The target was a bacterial pyridoxamine 5'-phosphate oxidase family protein.

Target sequence: MTLKEYFTTTEGTAVLSTADREGNVNSAIYARPHVMDDGRLAFLMRERLSYANISSNPRAAYLFKENGPGYQGKRLILNKVDESDDQELVESLRRTSHGSKKGDDITRVVYFQVTKELPLVGSGE

Starting nanobody, numbered sequentially rather than by an antibody scheme: QVQLVESGGGSVQPGESLRLSCQASGRGADFFMMAWYRQAPGKQRELVARITMVGFTKYGDSAWGRFTISRDNTRNTVYLQMTSLNVEDTAVYYCNGVGYRYSSGFEILDYWGRGTQVTVSS

Computed backbone of the complex, before any changes:
């Protein structure tokens, strides 16, 4: 199953972890990414701490736990490779209008390369 | 306090080049993003270029292909290399630094320089 198929068909809860250049860590809830045709992950990111962190350190980790009992899911090791503040693109990637903040916050599309894919639990230390 | 000081502005003829510099001084937040904005007489301030601490850039419509932003994190300095200048580039150019702070919550902090005049006249 491709990552695109996986995130299209699988629901769960996810955390994006980022750090500044001194290694001060932040973890935040993020929706499932949009998986691009070239395999990059796209996230809508507001101009908040996670975005500030990846602006000084492009490394990130995405932890996704599937709904249901047990510990099924994925850990993705990520590296930021591009971004866009094209608001037409941002709006085209919003999944619904619910919960979307209008007007006030800068929101960008941030692209990450997946450098490693690991199971949620087990090997891959 | 943090200060941003622009330099390198001046008067040039169309087709010439200028390099602007902006030196950040004082200790505060590290800037995760720095930028150049400009304001021509009677116009709104507009983005010329921005750059993150790790080197990702964005250029405004008027700047692409002619201007290059760069930054030296060890000197806390951002540069704007401007080439092929024309009279429409005449403006005050402002340095912008964006940081953040934790106090009672997360807070974006914007700092602005006083600006440097660029005049392109034939």
């Amino acid at each position: 199953m491709t990552l695109k198929e996986y995130f299209t068909t699988t629901e769960g809860t996810a955390v994006l972890s980022t750090a500044d250049r001194e290694g001060n860590v932040n973890s935040a809830i993020y929706a499932r990414p949009h998986v691009m045709d070239d395999g990059r992950l796209a996230f809508l990111m507001r101009e908040r701490l996670s975005y500030a962190n990846i602006s000084s350190n492009p490394r990130a980790a995405y932890l996704f736990k599937e709904n249901g009992p047990g510990y099924q899911g994925k850990r993705l090791i990520l590296n930021k490779v591009d971004e866009s503040d094209d608001q037409e693109l941002v709006e085209s990637l919003r999944r619904t209008s619910h919960g979307s903040k209008k007007g006030d916050d800068i929101t960008r599309v941030v692209y990450f390369q997946v450098t490693k894919e690991l199971p949620l639990v087990g090997s891959g230390e | 306090q943090v200060q941003l000081v622009e330099s390198g502005g001046g008067s040039v003829q169309p087709g010439e080049s200028l390099r602007l510099s902006c030196q950040a001084s004082g200790r505060g937040a590290d800037f995760f993003m720095m930028a150049w904005y400009r304001q021509a007489p009677g116009k709104q301030r507009e983005l010329v270029a921005r750059i993150t601490m790790v080197g990702f850039t964005k250029y405004g419509d008027s700047a692409w292909g002619r201007f290059t932003i760069s930054r030296d994190n060890t000197r806390n300095t951002v540069y704007l290399q401007m080439t092929s200048l024309n009279v429409e580039d005449t403006a005050v150019y402002y340095c912008n630094g964006v940081g953040y702070r934790y106090s009672s919550g997360f807070e974006i902090l914007d700092y602005w320089g006083r600006g440097t005049q660029v005049t392109v006249s034939s």

All structures and binding outcomes here were computed, and confirming them would take experiments.

Trial 1 made the swap F106D in the binder's CDR3, and computed binding went down. The phenylalanine had rested against target R48 and L49, whereas the aspartate kept no lasting contact. A short, charged side chain probably could not replace the ring's nonpolar packing, even with an arginine nearby. The starting design remained the template, the best design so far and the basis for the next swap.

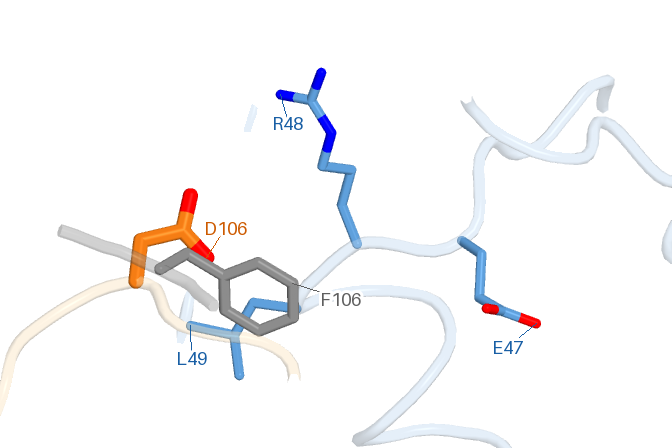
F106D beside target E47, R48 and L49, with the old side chain gray, the new one orange and target residues blue. The close-ups each come from a single predicted structure, whose polar contacts are dashed; the text follows the consensus of the predictions, so the two can differ.

Trial 2, F32Y+Y102D, gave a far poorer predicted binder. In the template, F32 of CDR1 lay against target Y51, A52 and S55, and Y102 of CDR3 against target L49. The variant could not be placed reliably on the target. Either an extra hydroxyl in a snug site or a charge beside leucine may have been responsible.

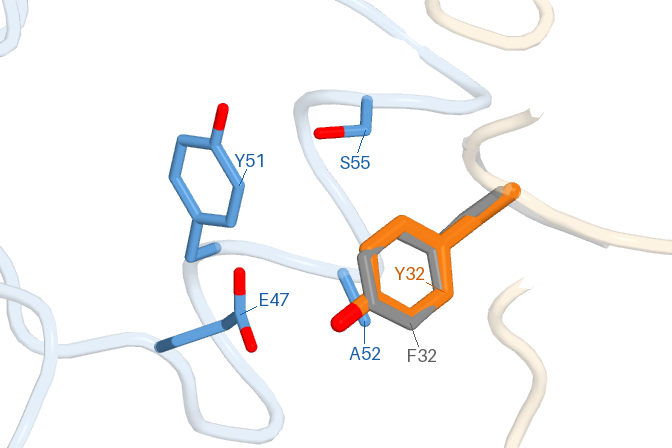
F32Y overlaid on the template's pose, with target E47, Y51, A52 and S55.

In trial 3, F106L was predicted to weaken binding greatly. Leucine kept the position hydrophobic, yet no dependable binding mode emerged. Together with the aspartate result, this suggested that the surface at target R48 and L49 suited the size and flat shape of a ring.

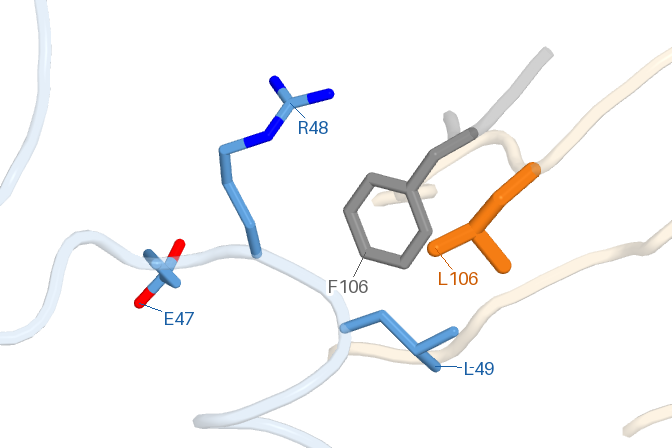
F106L superimposed on the template's pose, near target E47, R48 and L49.

Trial 4 introduced F56Y+K58R in CDR2 and came out far behind in the prediction. Binder F56 had leaned on K80 and V81 of a target strand, and K58 had formed a salt bridge with target D85. Both swaps were conservative, but the variant's placement was uncertain, so the contacts could not explain the loss.

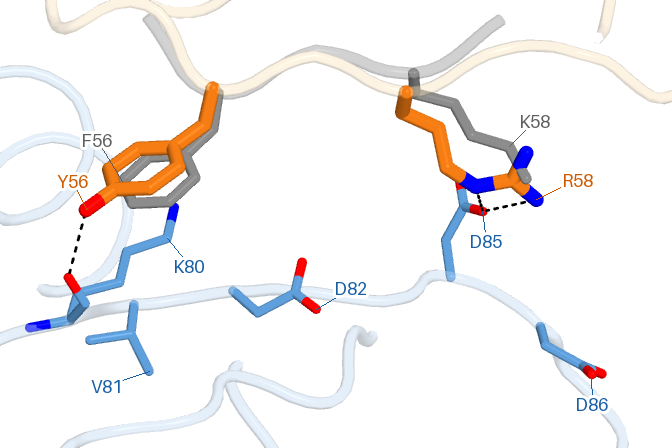
F56Y+K58R with target K80, V81, D82 and D85.

With M53G in trial 5, computed binding fell. This CDR2 position kept its backbone hydrogen bond to the backbone of target S55, but lost the methionine's packing against target R21 and S56. The missing side chain, and perhaps glycine's added flexibility, likely accounted for the drop.

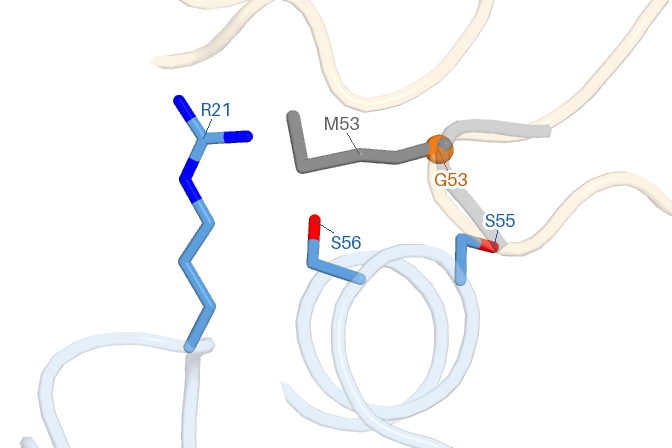
M53G next to target R21, S55 and S56.

Trial 6, Y100R in CDR3, was predicted to diminish binding sharply. The tyrosine had covered target L49 and A52, and with arginine the complex was poorly defined. That nonpolar patch of helix probably offered little to compensate for burying a charge.

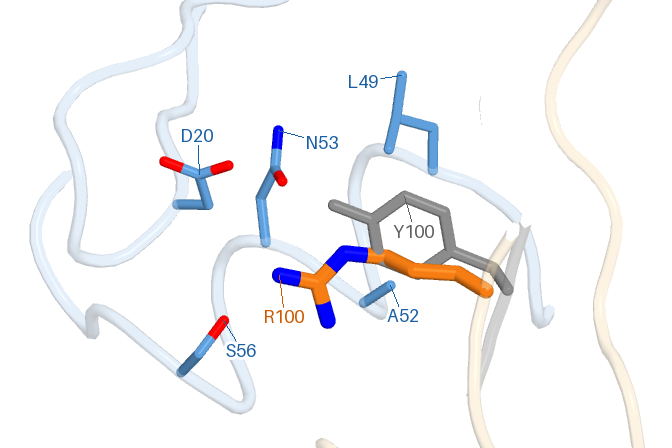
Y100R laid over the template's pose, with target D20, L49, A52 and N53.

In trial 7, V54A in CDR2 came out ahead in the prediction and became the template. Alanine retained the backbone hydrogen bond with target S55 and the contact with target S56, giving up only valine's packing on S55. Elsewhere, binder T52 gained a hydrogen bond to the S55 backbone, and binder F56 reached target P58. The smaller side chain may have let the loop settle closer.

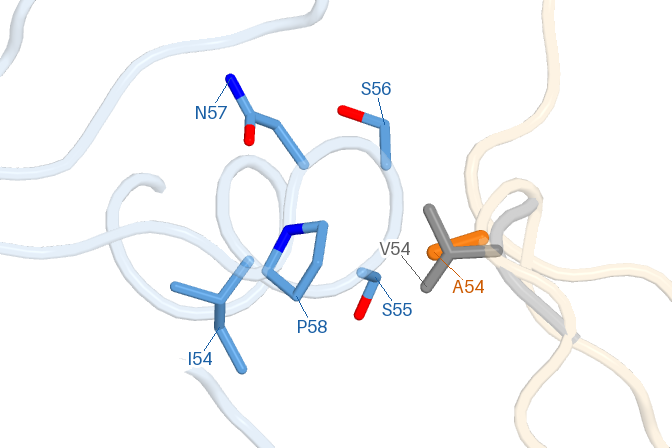
V54A among target I54, S55, S56, N57 and P58.

Trial 8 added M53Q to the new template, and computed binding went down steeply. Methionine had touched target R21 and S56 while its backbone bonded to target S55. Glutamine is similar in length but more polar, and the variant had no trustworthy pose to show why it fared badly in this loop.

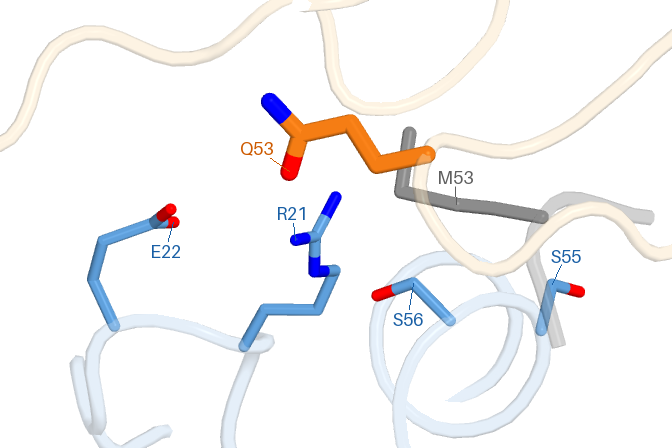
M53Q near target R21, E22, S55 and S56.

Trial 9, T52S+M53Q, yielded a better predicted binder, and both swaps were carried forward. Like threonine, binder S52 lay against target S55 and hydrogen-bonded to its backbone. Binder Q53 preserved methionine's contacts and added a hydrogen bond to target S56. Only T52S separated this variant from the previous one, so removing threonine's methyl group may have given the loop room to accommodate glutamine. Serine was not tested alone.

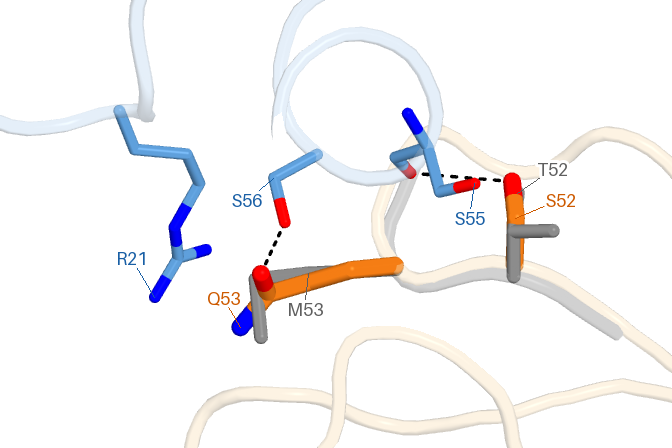
T52S+M53Q with target R21, S55 and S56.

In trial 10, F32Q left the design far behind in the prediction. The ring had sat on the target helix at Y51, A52 and S55, and with glutamine no clear docking arrangement remained. A flexible polar amide was probably a poor substitute for that broad aromatic face.

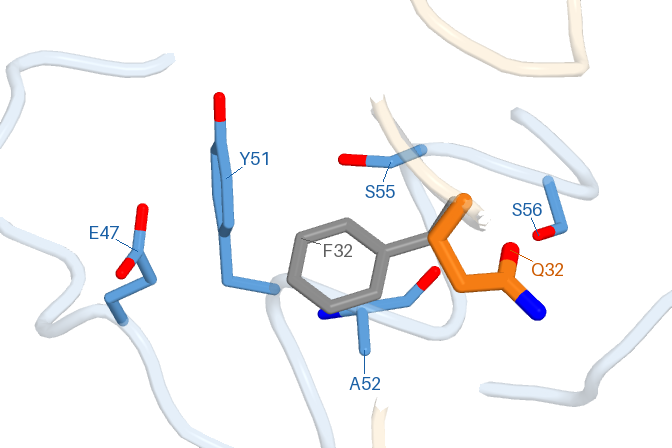
F32Q overlaid on the template's pose, beside target Y51, A52 and S55.

Trial 11 combined R50Y+S52R in CDR2 and was predicted to weaken binding severely. Binder R50 had formed salt bridges with target E83 and D85, while S52 had fitted against target S55. The variant's position was unresolved. Tyrosine could not supply the positive charge, and arginine may have crowded the serine's site, but the effects were not separated.

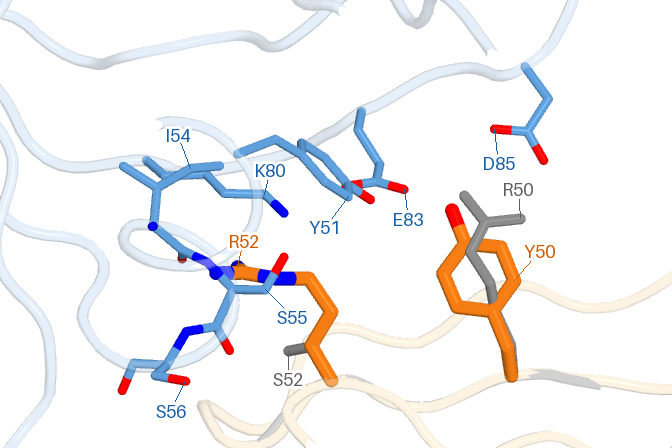
R50Y+S52R superimposed on the template's pose, with target Y51, S55, E83 and D85.

Trial 12, F32V+I108N, produced a much poorer predicted binder. Binder F32 had covered the helix around target Y51, and I108 in CDR3 had rested on target E47. Both swaps reduced the nonpolar surface available for packing, a plausible cause, although the modelled complex was too uncertain to show new contacts.

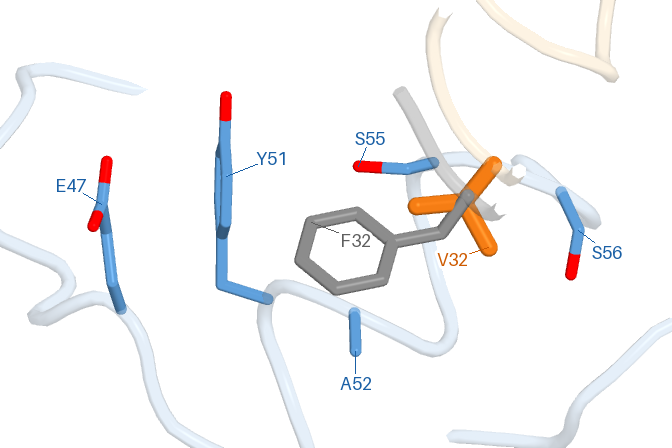
F32V near target E47, Y51, A52 and S55.

With F32G+F56Y in trial 13, computed binding dropped a long way. Glycine removed the ring facing the target helix, while tyrosine added a hydroxyl to the ring facing target P58, K80 and V81. No reliable pose was found. As in trial 4, F56Y came with another swap, leaving its own effect unknown.

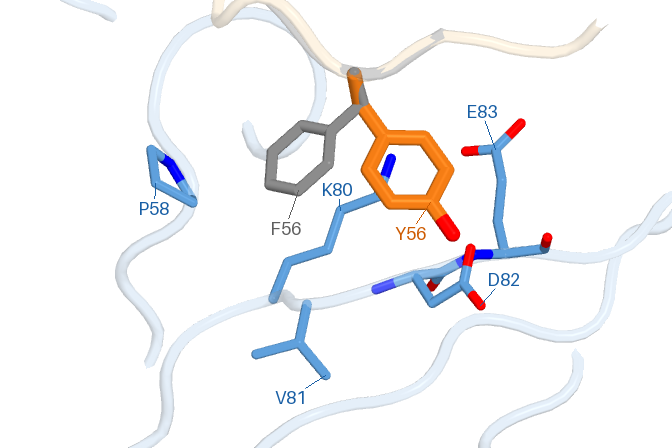
F56Y laid over the template's pose, with target P58, K80, V81 and D82.

Trial 14, S103T+D110R in CDR3, was predicted to boost binding, and both swaps joined the template. Binder position 103 made no persistent contact as serine or threonine. D110 had made none either, but R110 formed a salt bridge with target E47. Replacing an acid with a long, positive side chain near that glutamate was the likelier source of the gain, though neither swap was tried alone.

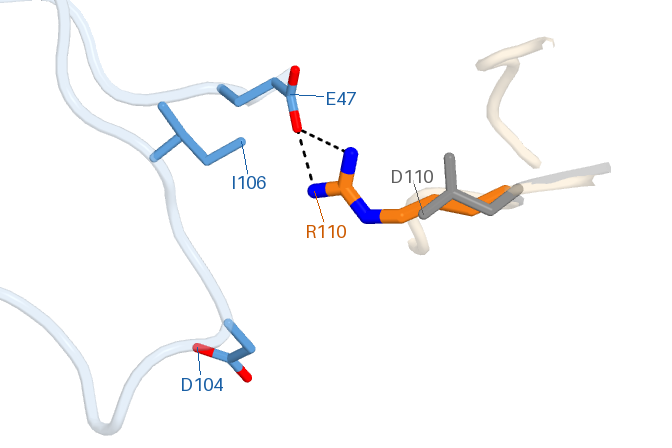
D110R with target E47, D104 and I106.

In trial 15, R50L+R110S was predicted to diminish binding greatly. The swaps removed the arginines that had paired with target E83 and D85 and with target E47, respectively, and the variant found no well-defined placement. Neutral side chains presumably left those acidic groups without partners, with each swap's share unclear.

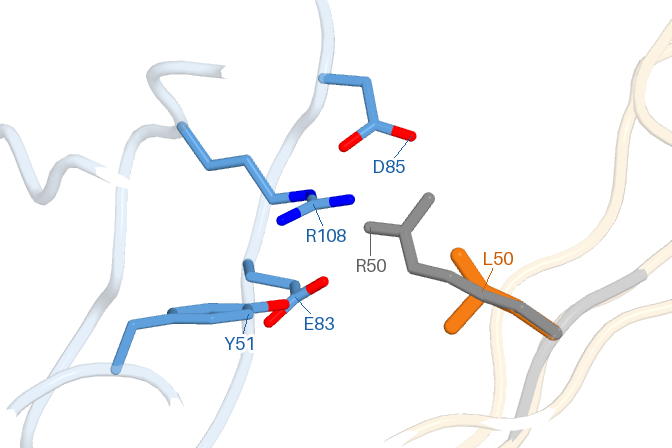
R50L overlaid on the template's pose, near target Y51, E83, D85 and R108.

Trial 16, Q53T+F56L, came out behind in the prediction and was not kept. Threonine still touched target R21 and S56 and held the backbone bond to target S55, but lost glutamine's hydrogen bond to S56. Leucine stayed on target K80 and V81, trading contact with P58 for D82. Threonine's shorter reach, the loss of the ring, or both may have mattered.

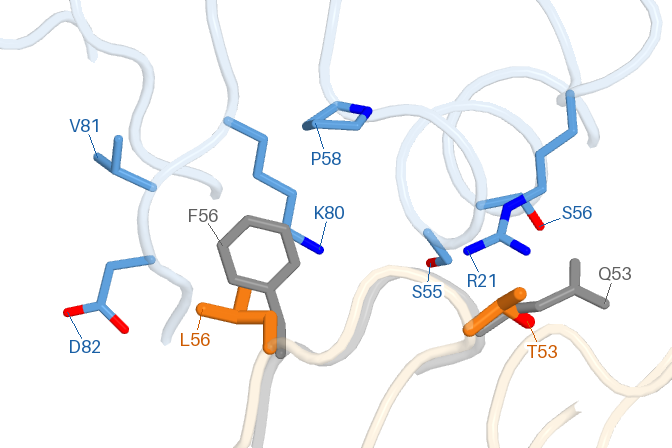
Q53T+F56L with target R21, S56, P58, K80, V81 and D82.

The best design overall came from trial 14. It carried T52S+M53Q+V54A+S103T+D110R and was a far better predicted binder than the start, with a confidently modelled interface.

Final sequence: QVQLVESGGGSVQPGESLRLSCQASGRGADFFMMAWYRQAPGKQRELVARISQAGFTKYGDSAWGRFTISRDNTRNTVYLQMTSLNVEDTAVYYCNGVGYRYTSGFEILRYWGRGTQVTVSS

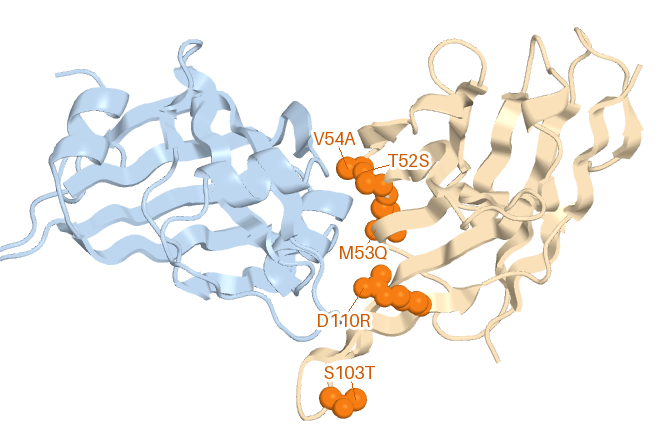
The whole final complex, with the target pale blue, the binder pale orange and side chains that differ from the start as orange spheres.

Overall, the predictions favored aromatic side chains at binder F32, Y100, Y102 and F106, covering the target stretch from R48 to S55. Single swaps supported this at positions 32, 100 and 106, while Y102 was changed only in a pair. In CDR2 they favored small residues, S52 and A54, around a Q53 long enough to hydrogen-bond to target S56, with the loop's backbone bonded to target S55 and F56 lying on target P58, K80 and V81. They also favored positive charges facing the target's acids, with binder R50 at E83 and D85 and binder R110 at E47. Binder K58 stayed too, ending up against target E83 and hydrogen-bonded to its backbone.

The predictions argued against replacing the interface rings with charged, polar or smaller aliphatic side chains, stripping position 53 to glycine, and removing the salt-bridging arginines. They also disfavored glutamine at binder position 53 beside threonine at 52, favoring it only when paired with serine.